# A nanobody against a RelE/StbE family toxin

The starting design is a nanobody (VHH) that rests all three of its CDR loops, and part of its framework, against an addiction module toxin of the RelE/StbE family from Pseudomonadota. Every structure and outcome here is a computational prediction, and none comes from an assay.

Target sequence: MNLRYTPQARSDLAEIHDYIAQENPAAARRVVQLVRDSAKALPDNPLVGRPGRVPGTRELAIGRFPFVLAYRVSSDEVQILSVIHTARAWPESF

Starting design: QVQLVESGGGLVQAGGSLRLSCAASGSLLFLYNVGWYRQAPGKQRELVAAILADGTTNYADSVKGRFTLSRDNAKNTVYLQMNSLKPEDTAVYYCNVRGYDSYWGQGTQVTVSS

Here is the predicted structure of the unmutated complex.
Amino acid sequence: MNLRYTPQARSDLAEIHDYIAQENPAAARRVVQLVRDSAKALPDNPLVGRPGRVPGTRELAIGRFPFVLAYRVSSDEVQILSVIHTARAWPESF
Amino acid sequence: QVQLVESGGGLVQAGGSLRLSCAASGSLLFLYNVGWYRQAPGKQRELVAAILADGTTNYADSVKGRFTLSRDNAKNTVYLQMNSLKPEDTAVYYCNVRGYDSYWGQGTQVTVSS
Repeated sequence: MNLRYTPQARSDLAEIHDYIAQENPAAARRVVQLVRDSAKALPDNPLVGRPGRVPGTRELAIGRFPFVLAYRVSSDEVQILSVIHTARAWPESF
Repeated sequence: QVQLVESGGGLVQAGGSLRLSCAASGSLLFLYNVGWYRQAPGKQRELVAAILADGTTNYADSVKGRFTLSRDNAKNTVYLQMNSLKPEDTAVYYCNVRGYDSYWGQGTQVTVSS
């Protein structure tokens, strides 16, 4: 089973790297490597993620960081659709 | 897993100041929205102040102008500076972060005497 990244997912990963690297370049490299390693494991266990918010997709949490891999499984491949920064706006009102 | 430890609580007279700390391990706090909640006995836990990942701060009306959030990324710590404290600020204060999962500290007691 093949692993592919969409252009959006590649862009997301670059943006996450650059965001972290402003504060901590070494952590940026470690987080990116963790995302790549997590994605690399998906072809062998494609159902490990939870059902995604978008029908037909799945989401894999990235360890101890607030990122999620959104992906889709077909018969021949796992496609990484996006890498989502899951930290949300806090309760909209006080 | 992400662990949060609050500190800096204590007993203080009305009009006094305290600085609470929320120190994290297992992740990078600046990636999260971080909230300070408080809970007085018999009351629901309420959101008091939040610092967003982008650095934006928000405050409950009851604490605006008195409480200030800051973040020290090198120490992986968020601070809540509490000035002009009132007896009604008495509560256990909790730090919370949210990503895919939610993480809470154990809380630190703040008691403001008249």

Residues are numbered sequentially along each chain, without an antibody numbering scheme. In CDR1, Leu28, Phe30 and Leu31 cover a hydrophobic patch that includes target Tyr19, Ile20, Phe65, Pro66 and Phe67, while binder Ser27 and Tyr32 hydrogen-bond to the backbone of target Arg64. CDR2 and the nearby framework meet the target's tail around Trp90 and Phe94. In CDR3, Tyr100 lies against target Arg50, Ala61 and Val68.

Each variant is compared with its parent, the best design up to that point.

## Around the rim of the site

The variant with Y59N and Y100R ranks worse than the starting design. Binder position 59 only grazes target Phe94 with either side chain. Binder Arg100 keeps the contact with target Val68 and the backbone hydrogen bond to Thr86, but gives up the tyrosine's packing on target Ala61 and Arg50. It also brings a positive charge close to that arginine, so repulsion is a plausible cause.

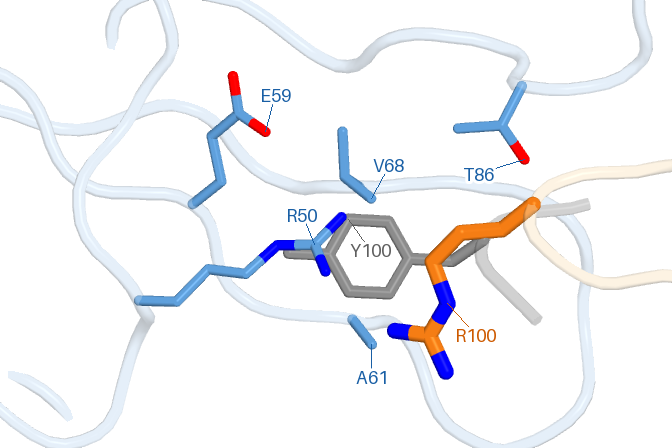
Y100R near target Arg50, Glu59, Ala61, Val68 and Thr86, with the old side chain gray, the new one orange and target residues blue. Each close-up shows one of several predicted models, with close polar atoms joined by dashes; a bond that most other predictions lack is treated as absent in the text.

Y32S with N58L also ranks worse. Binder Leu58 packs on target Phe94, as the asparagine does. Serine at binder position 32, however, loses the hydrogen bond to target Arg64 and scarcely reaches Pro66, which makes it the likelier liability.

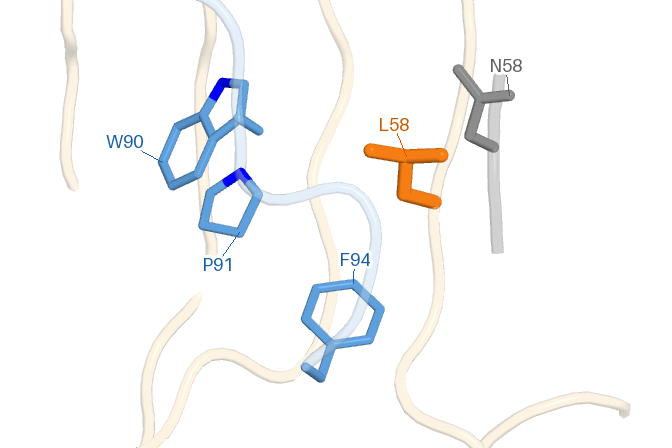
N58L with target Trp90, Pro91 and Phe94.

Combining G26A and L52F gives a worse ranking. The larger binder Phe52 gains packing on target Trp90, but Ala26 has no stable contact and its neighbor Ser27 loses its bond to target Arg64. Glycine allows backbone shapes that other residues resist, so the alanine may disturb the loop.

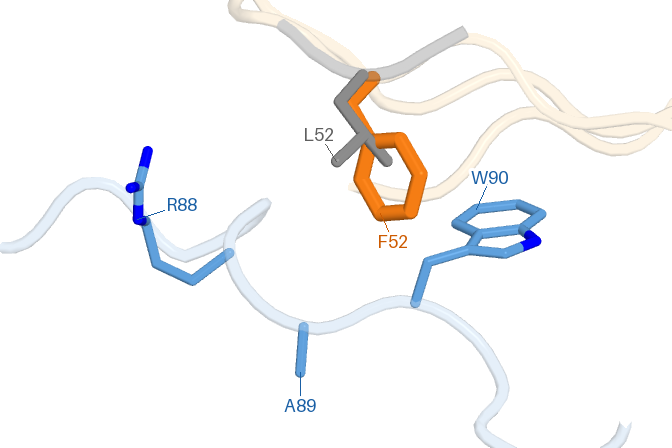
L52F with target Arg88, Ala89 and Trp90.

Y32L alone ranks worse. Leucine still packs on target Pro66 but has no hydroxyl to offer the Arg64 backbone. Binder Asp101 gains contact with target Gly63, while backbone hydrogen bonds to target His85 and Tyr19 disappear. The tyrosine seems to help seat the wider interface.

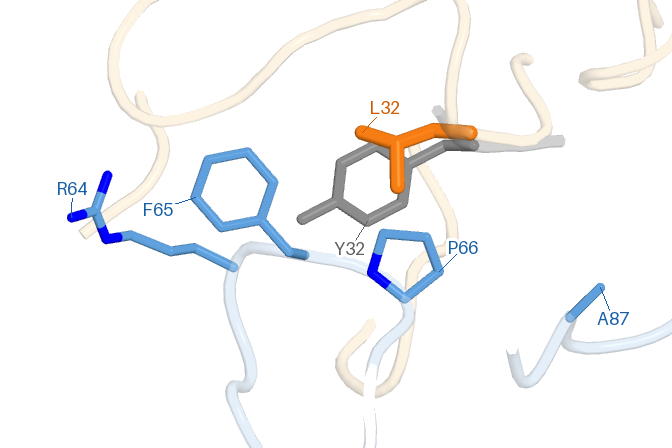
Y32L with target Arg64, Phe65, Pro66 and Ala87.

R98K leaves the ranking about the same, and the parent is retained. Binder Arg98 packs on target Trp90, whereas lysine keeps the charge but only brushes target Ala87 and Pro91. That packing appears dispensable here.

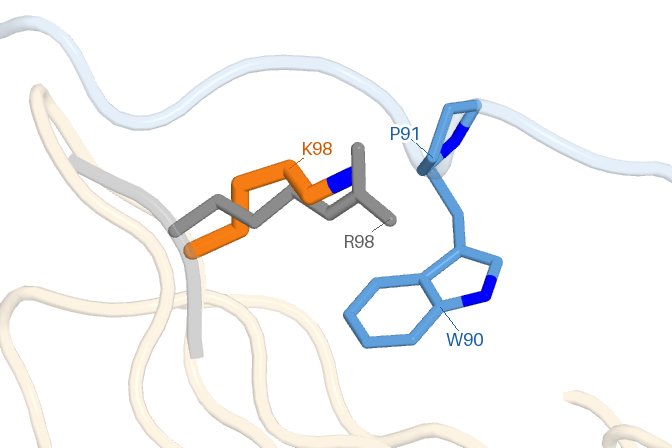
R98K with target Trp90 and Pro91.

## CDR1 and the hydrophobic patch

With G26S and F30L, the design ranks far worse. No reliable pose emerges, so the new contacts are unknown. In the parent, the ring of binder Phe30 spans target Tyr19, Ile20 and Glu23. Leucine may cover this helical surface less well, although the loss of glycine could also be responsible.

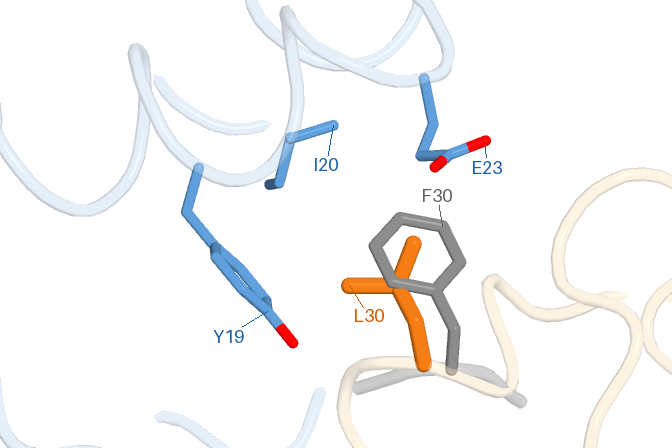
F30L with target Tyr19, Ile20 and Glu23.

The single substitution S27N ranks worse. Binder Ser27 hydrogen-bonds to the backbone of target Arg64, while asparagine makes no lasting contact. Both are polar, which suggests that the length and geometry of the donor matter.

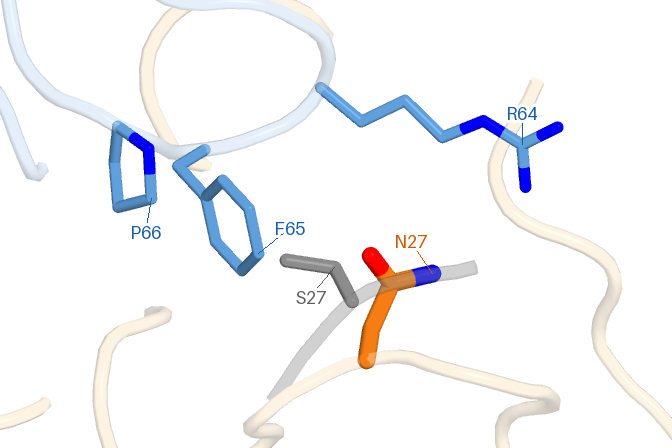
S27N with target Arg64, Phe65 and Pro66.

L31I paired with G99F ranks far worse, and its placement is uncertain. The parent's Leu31 nestles among target Tyr19, Ile20, Pro66 and Phe67, where a side chain that branches nearer the backbone might fit poorly. Phenylalanine also adds considerable bulk at binder position 99, beside target Pro66 and Thr86. The two effects cannot be separated.

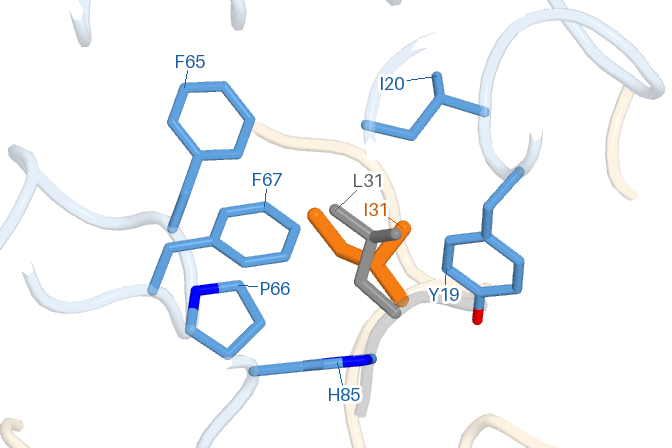
L31I with target Tyr19, Ile20, Phe65, Pro66, Phe67 and His85.

Y32F and N33F together rank far worse, again without a dependable pose. They remove the polar groups through which binder Tyr32 and Asn33 bond to the backbone of target Arg64 and Arg88. Phenylalanine can replace neither bond, and at position 33 it may also crowd the interface.

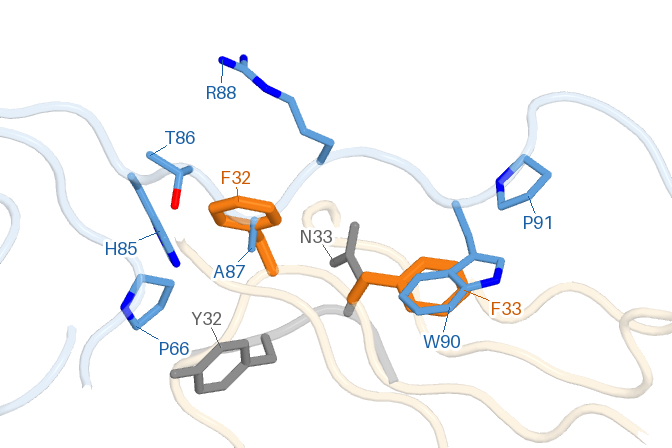
Y32F and N33F, laid onto the parent's pose, with target Pro66, His85, Thr86, Ala87, Arg88, Trp90 and Pro91.

## The surface around target His85 and its neighbors

A53Y ranks better and becomes the parent. Binder Ala53 contributes only a backbone hydrogen bond to target Tyr19. Tyrosine keeps that bond and adds packing on target His85, Ala87 and Arg88, apparently filling space that a methyl group leaves empty. Binder Asn33 now bonds to the backbone of target Ala87, and some packing on target Trp90 and Pro91 is lost.

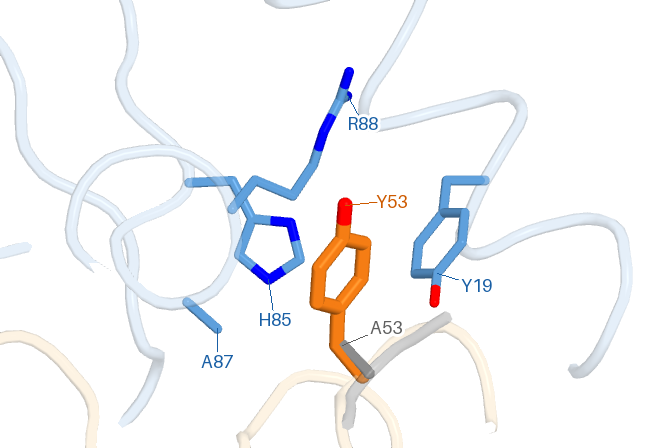
A53Y with target Tyr19, His85, Ala87 and Arg88.

On this parent, G99D ranks worse. Aspartate packs on target Thr86 and Ala87, more contact than glycine makes, but binder Tyr32 loses its bond to target Arg64 and Asn33 switches its bond back to target Arg88. A side chain here may displace its neighbors, and the added charge finds no partner.

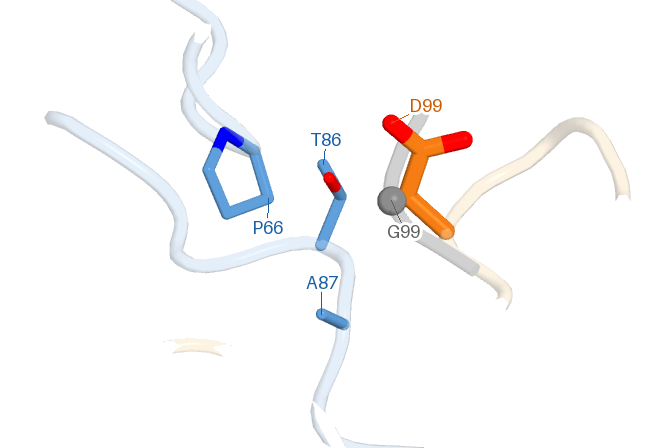
G99D with target Pro66, Thr86 and Ala87.

L28G ranks far worse and yields no trustworthy pose. Binder Leu28 packs on target Ala27 and Phe65 in the parent. Glycine removes that hydrophobic cover and probably loosens CDR1 as well.

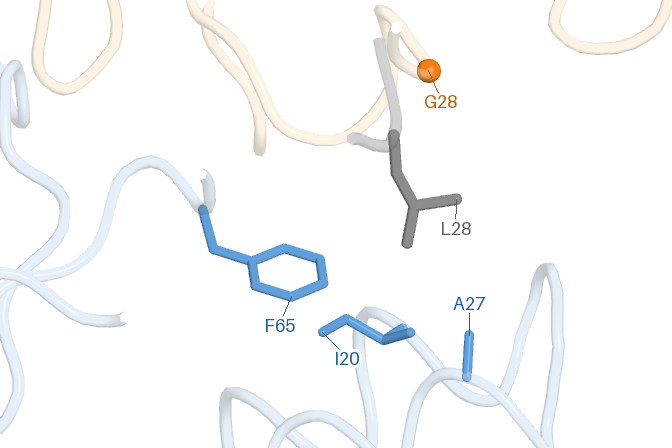
L28G with target Ile20, Ala27 and Phe65.

The pair G26L and Y53L ranks far worse. The pose shifts, and both the backbone bond from binder Gly26 and the bond from Ser27 to target Arg64 are lost. Binder Leu53 still packs on target His85 and Ala87 but no longer on Arg88. Either substitution could contribute.

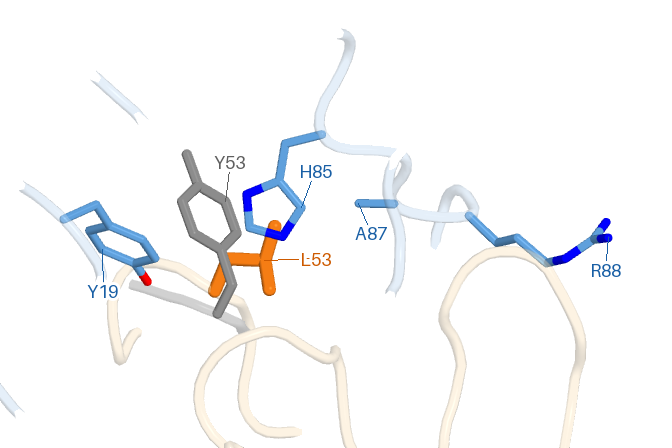
Y53L with target Tyr19, His85, Ala87 and Arg88.

For Y53Q alone, the ranking is worse. Glutamine makes only glancing contact with target Tyr19, His85 and Ala87, and the backbone hydrogen bond goes too. A flexible polar chain seems a poor replacement for the flat ring.

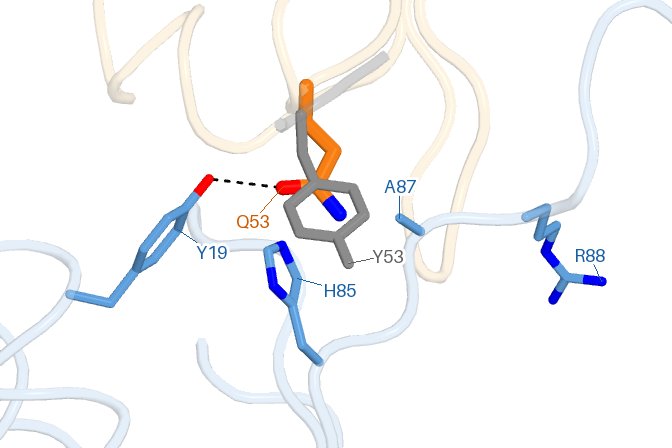
Y53Q with target Tyr19, His85, Ala87 and Arg88.

## The target's tail and the flanking loops

A50F ranks better and is carried forward alongside A53Y. Binder Ala50 packs only on target Phe94, whereas phenylalanine extends across Glu92, Ser93 and Phe94. Framework Ala60 also gains contact with target Phe94. The broader cover of the tail apparently outweighs the loss of binder Tyr100's contacts with target Thr86 and Arg98's with target Glu92.

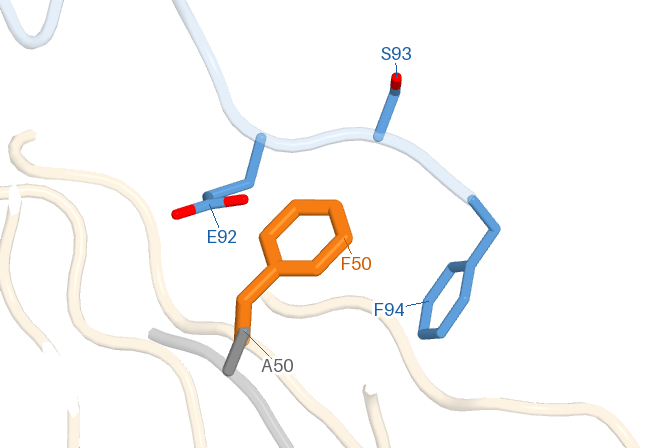
A50F with target Glu92, Ser93 and Phe94.

Adding L52M and R98K ranks better, and both enter the parent. Flexible binder Met52 packs on target Pro91 and Glu92, which leucine hardly reaches. Binder Lys98 turns faint contacts into a salt bridge with target Glu92 and a backbone hydrogen bond to Thr86. Since R98K alone was neutral in the starting design, the gain may come from methionine, from lysine's altered surroundings, or from both.

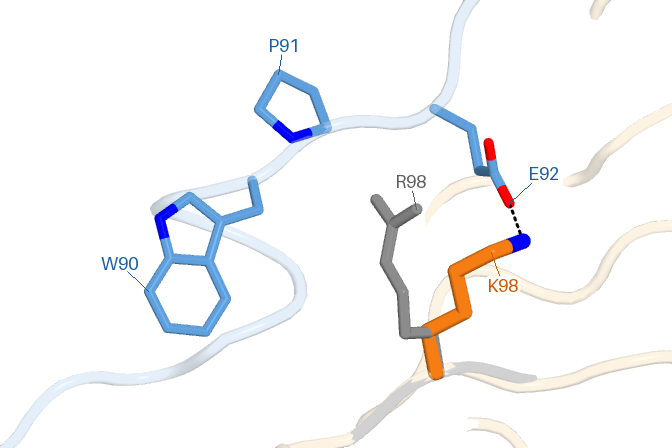
R98K with target Trp90, Pro91 and Glu92.

S27R with K98L ranks far worse, and no convincing pose is found. Leucine cannot form binder Lys98's salt bridge with target Glu92. Arginine replaces the small hydrogen-bonding Ser27 with a long positive chain beside target Arg64. Both changes are plausible causes.

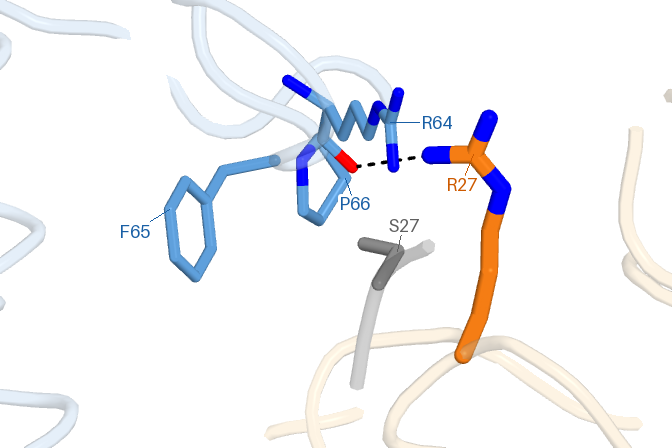
S27R with target Arg64, Phe65 and Pro66.

G26D plus G99F ranks far worse despite new contacts. Binder Asp26 packs on target Arg64, and Phe99 on target Ala61, Pro66, Val68 and Thr86. Meanwhile, binder Asn33 leaves target Ala87 for Arg88 and Trp90, and binder Phe50 loses target Glu92. The contacts do not account for so large a drop, though replacing two glycines may strain the loops.

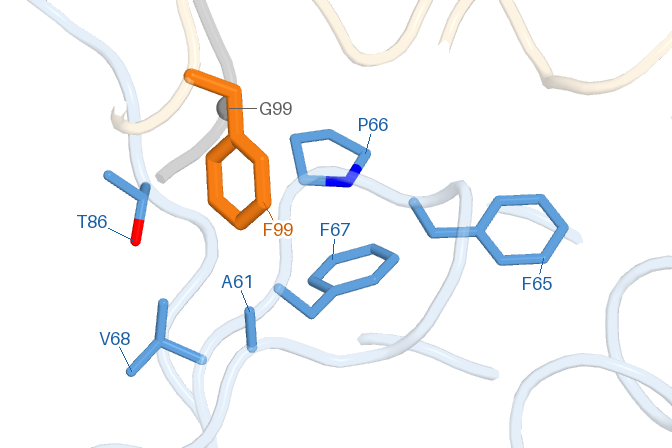
G99F with target Ala61, Phe65, Pro66, Phe67, Val68 and Thr86.

The variant with Y53W and N58Q ranks far worse. Tryptophan touches the same target residues as tyrosine, and binder Gln58 gains packing on target Phe94. Binder Tyr100 exchanges its contacts with target Glu59 and Trp90 for ones with Thr86. These modest changes leave the large decline unexplained.

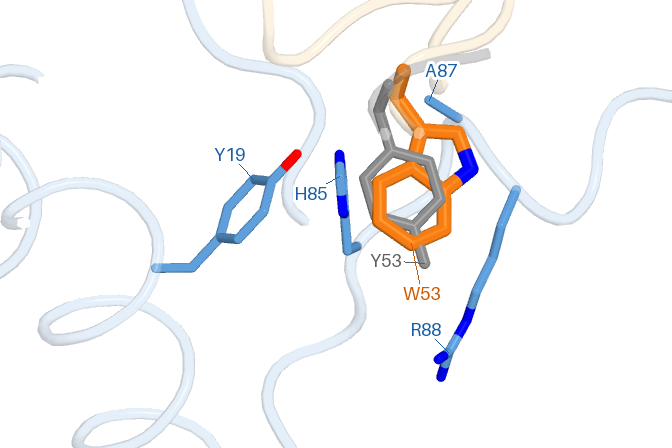
Y53W with target Tyr19, His85, Ala87 and Arg88.

## What this target asks of a binder

The best design carries A50F, L52M, A53Y and R98K. It ranks far better than the starting design, and its interface is predicted with confidence.

Final design: QVQLVESGGGLVQAGGSLRLSCAASGSLLFLYNVGWYRQAPGKQRELVAFIMYDGTTNYADSVKGRFTLSRDNAKNTVYLQMNSLKPEDTAVYYCNVKGYDSYWGQGTQVTVSS

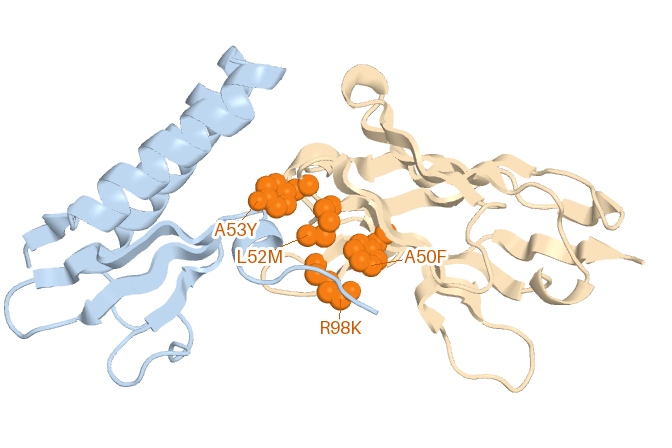
The whole final complex, with the target pale blue, the binder pale orange and the side chains that differ from the start as orange spheres.

The predictions favor keeping CDR1 as it is. Binder Leu28, Phe30 and Leu31 supply hydrophobic cover for target Tyr19, Ile20 and the stretch from Phe65 to Phe67. Binder Ser27, Tyr32 and Asn33 supply well-placed hydrogen bonds to the target backbone at Arg64 and Ala87.

In CDR2, they favor aromatic rings in place of the two alanines: Tyr53 against target His85, Ala87 and Arg88, and Phe50 along target Glu92 to Phe94. Binder Met52 on target Pro91 and Lys98 opposite target Glu92 are supported as a pair. In CDR3, Tyr100 packs on target Arg50, Ala61, Val68 and Trp90 and bonds to Glu59, while binder Asp101 offers target Arg50 a complementary charge.

The predictions argue against shrinking the CDR1 hydrophobes, removing its hydrogen-bonding groups, or placing positive charges near target Arg50 and Arg64, though much of this evidence comes from paired substitutions. Binder Gly26 and Gly99 are best left alone, since every variant replacing either ranks worse, even when it adds contacts.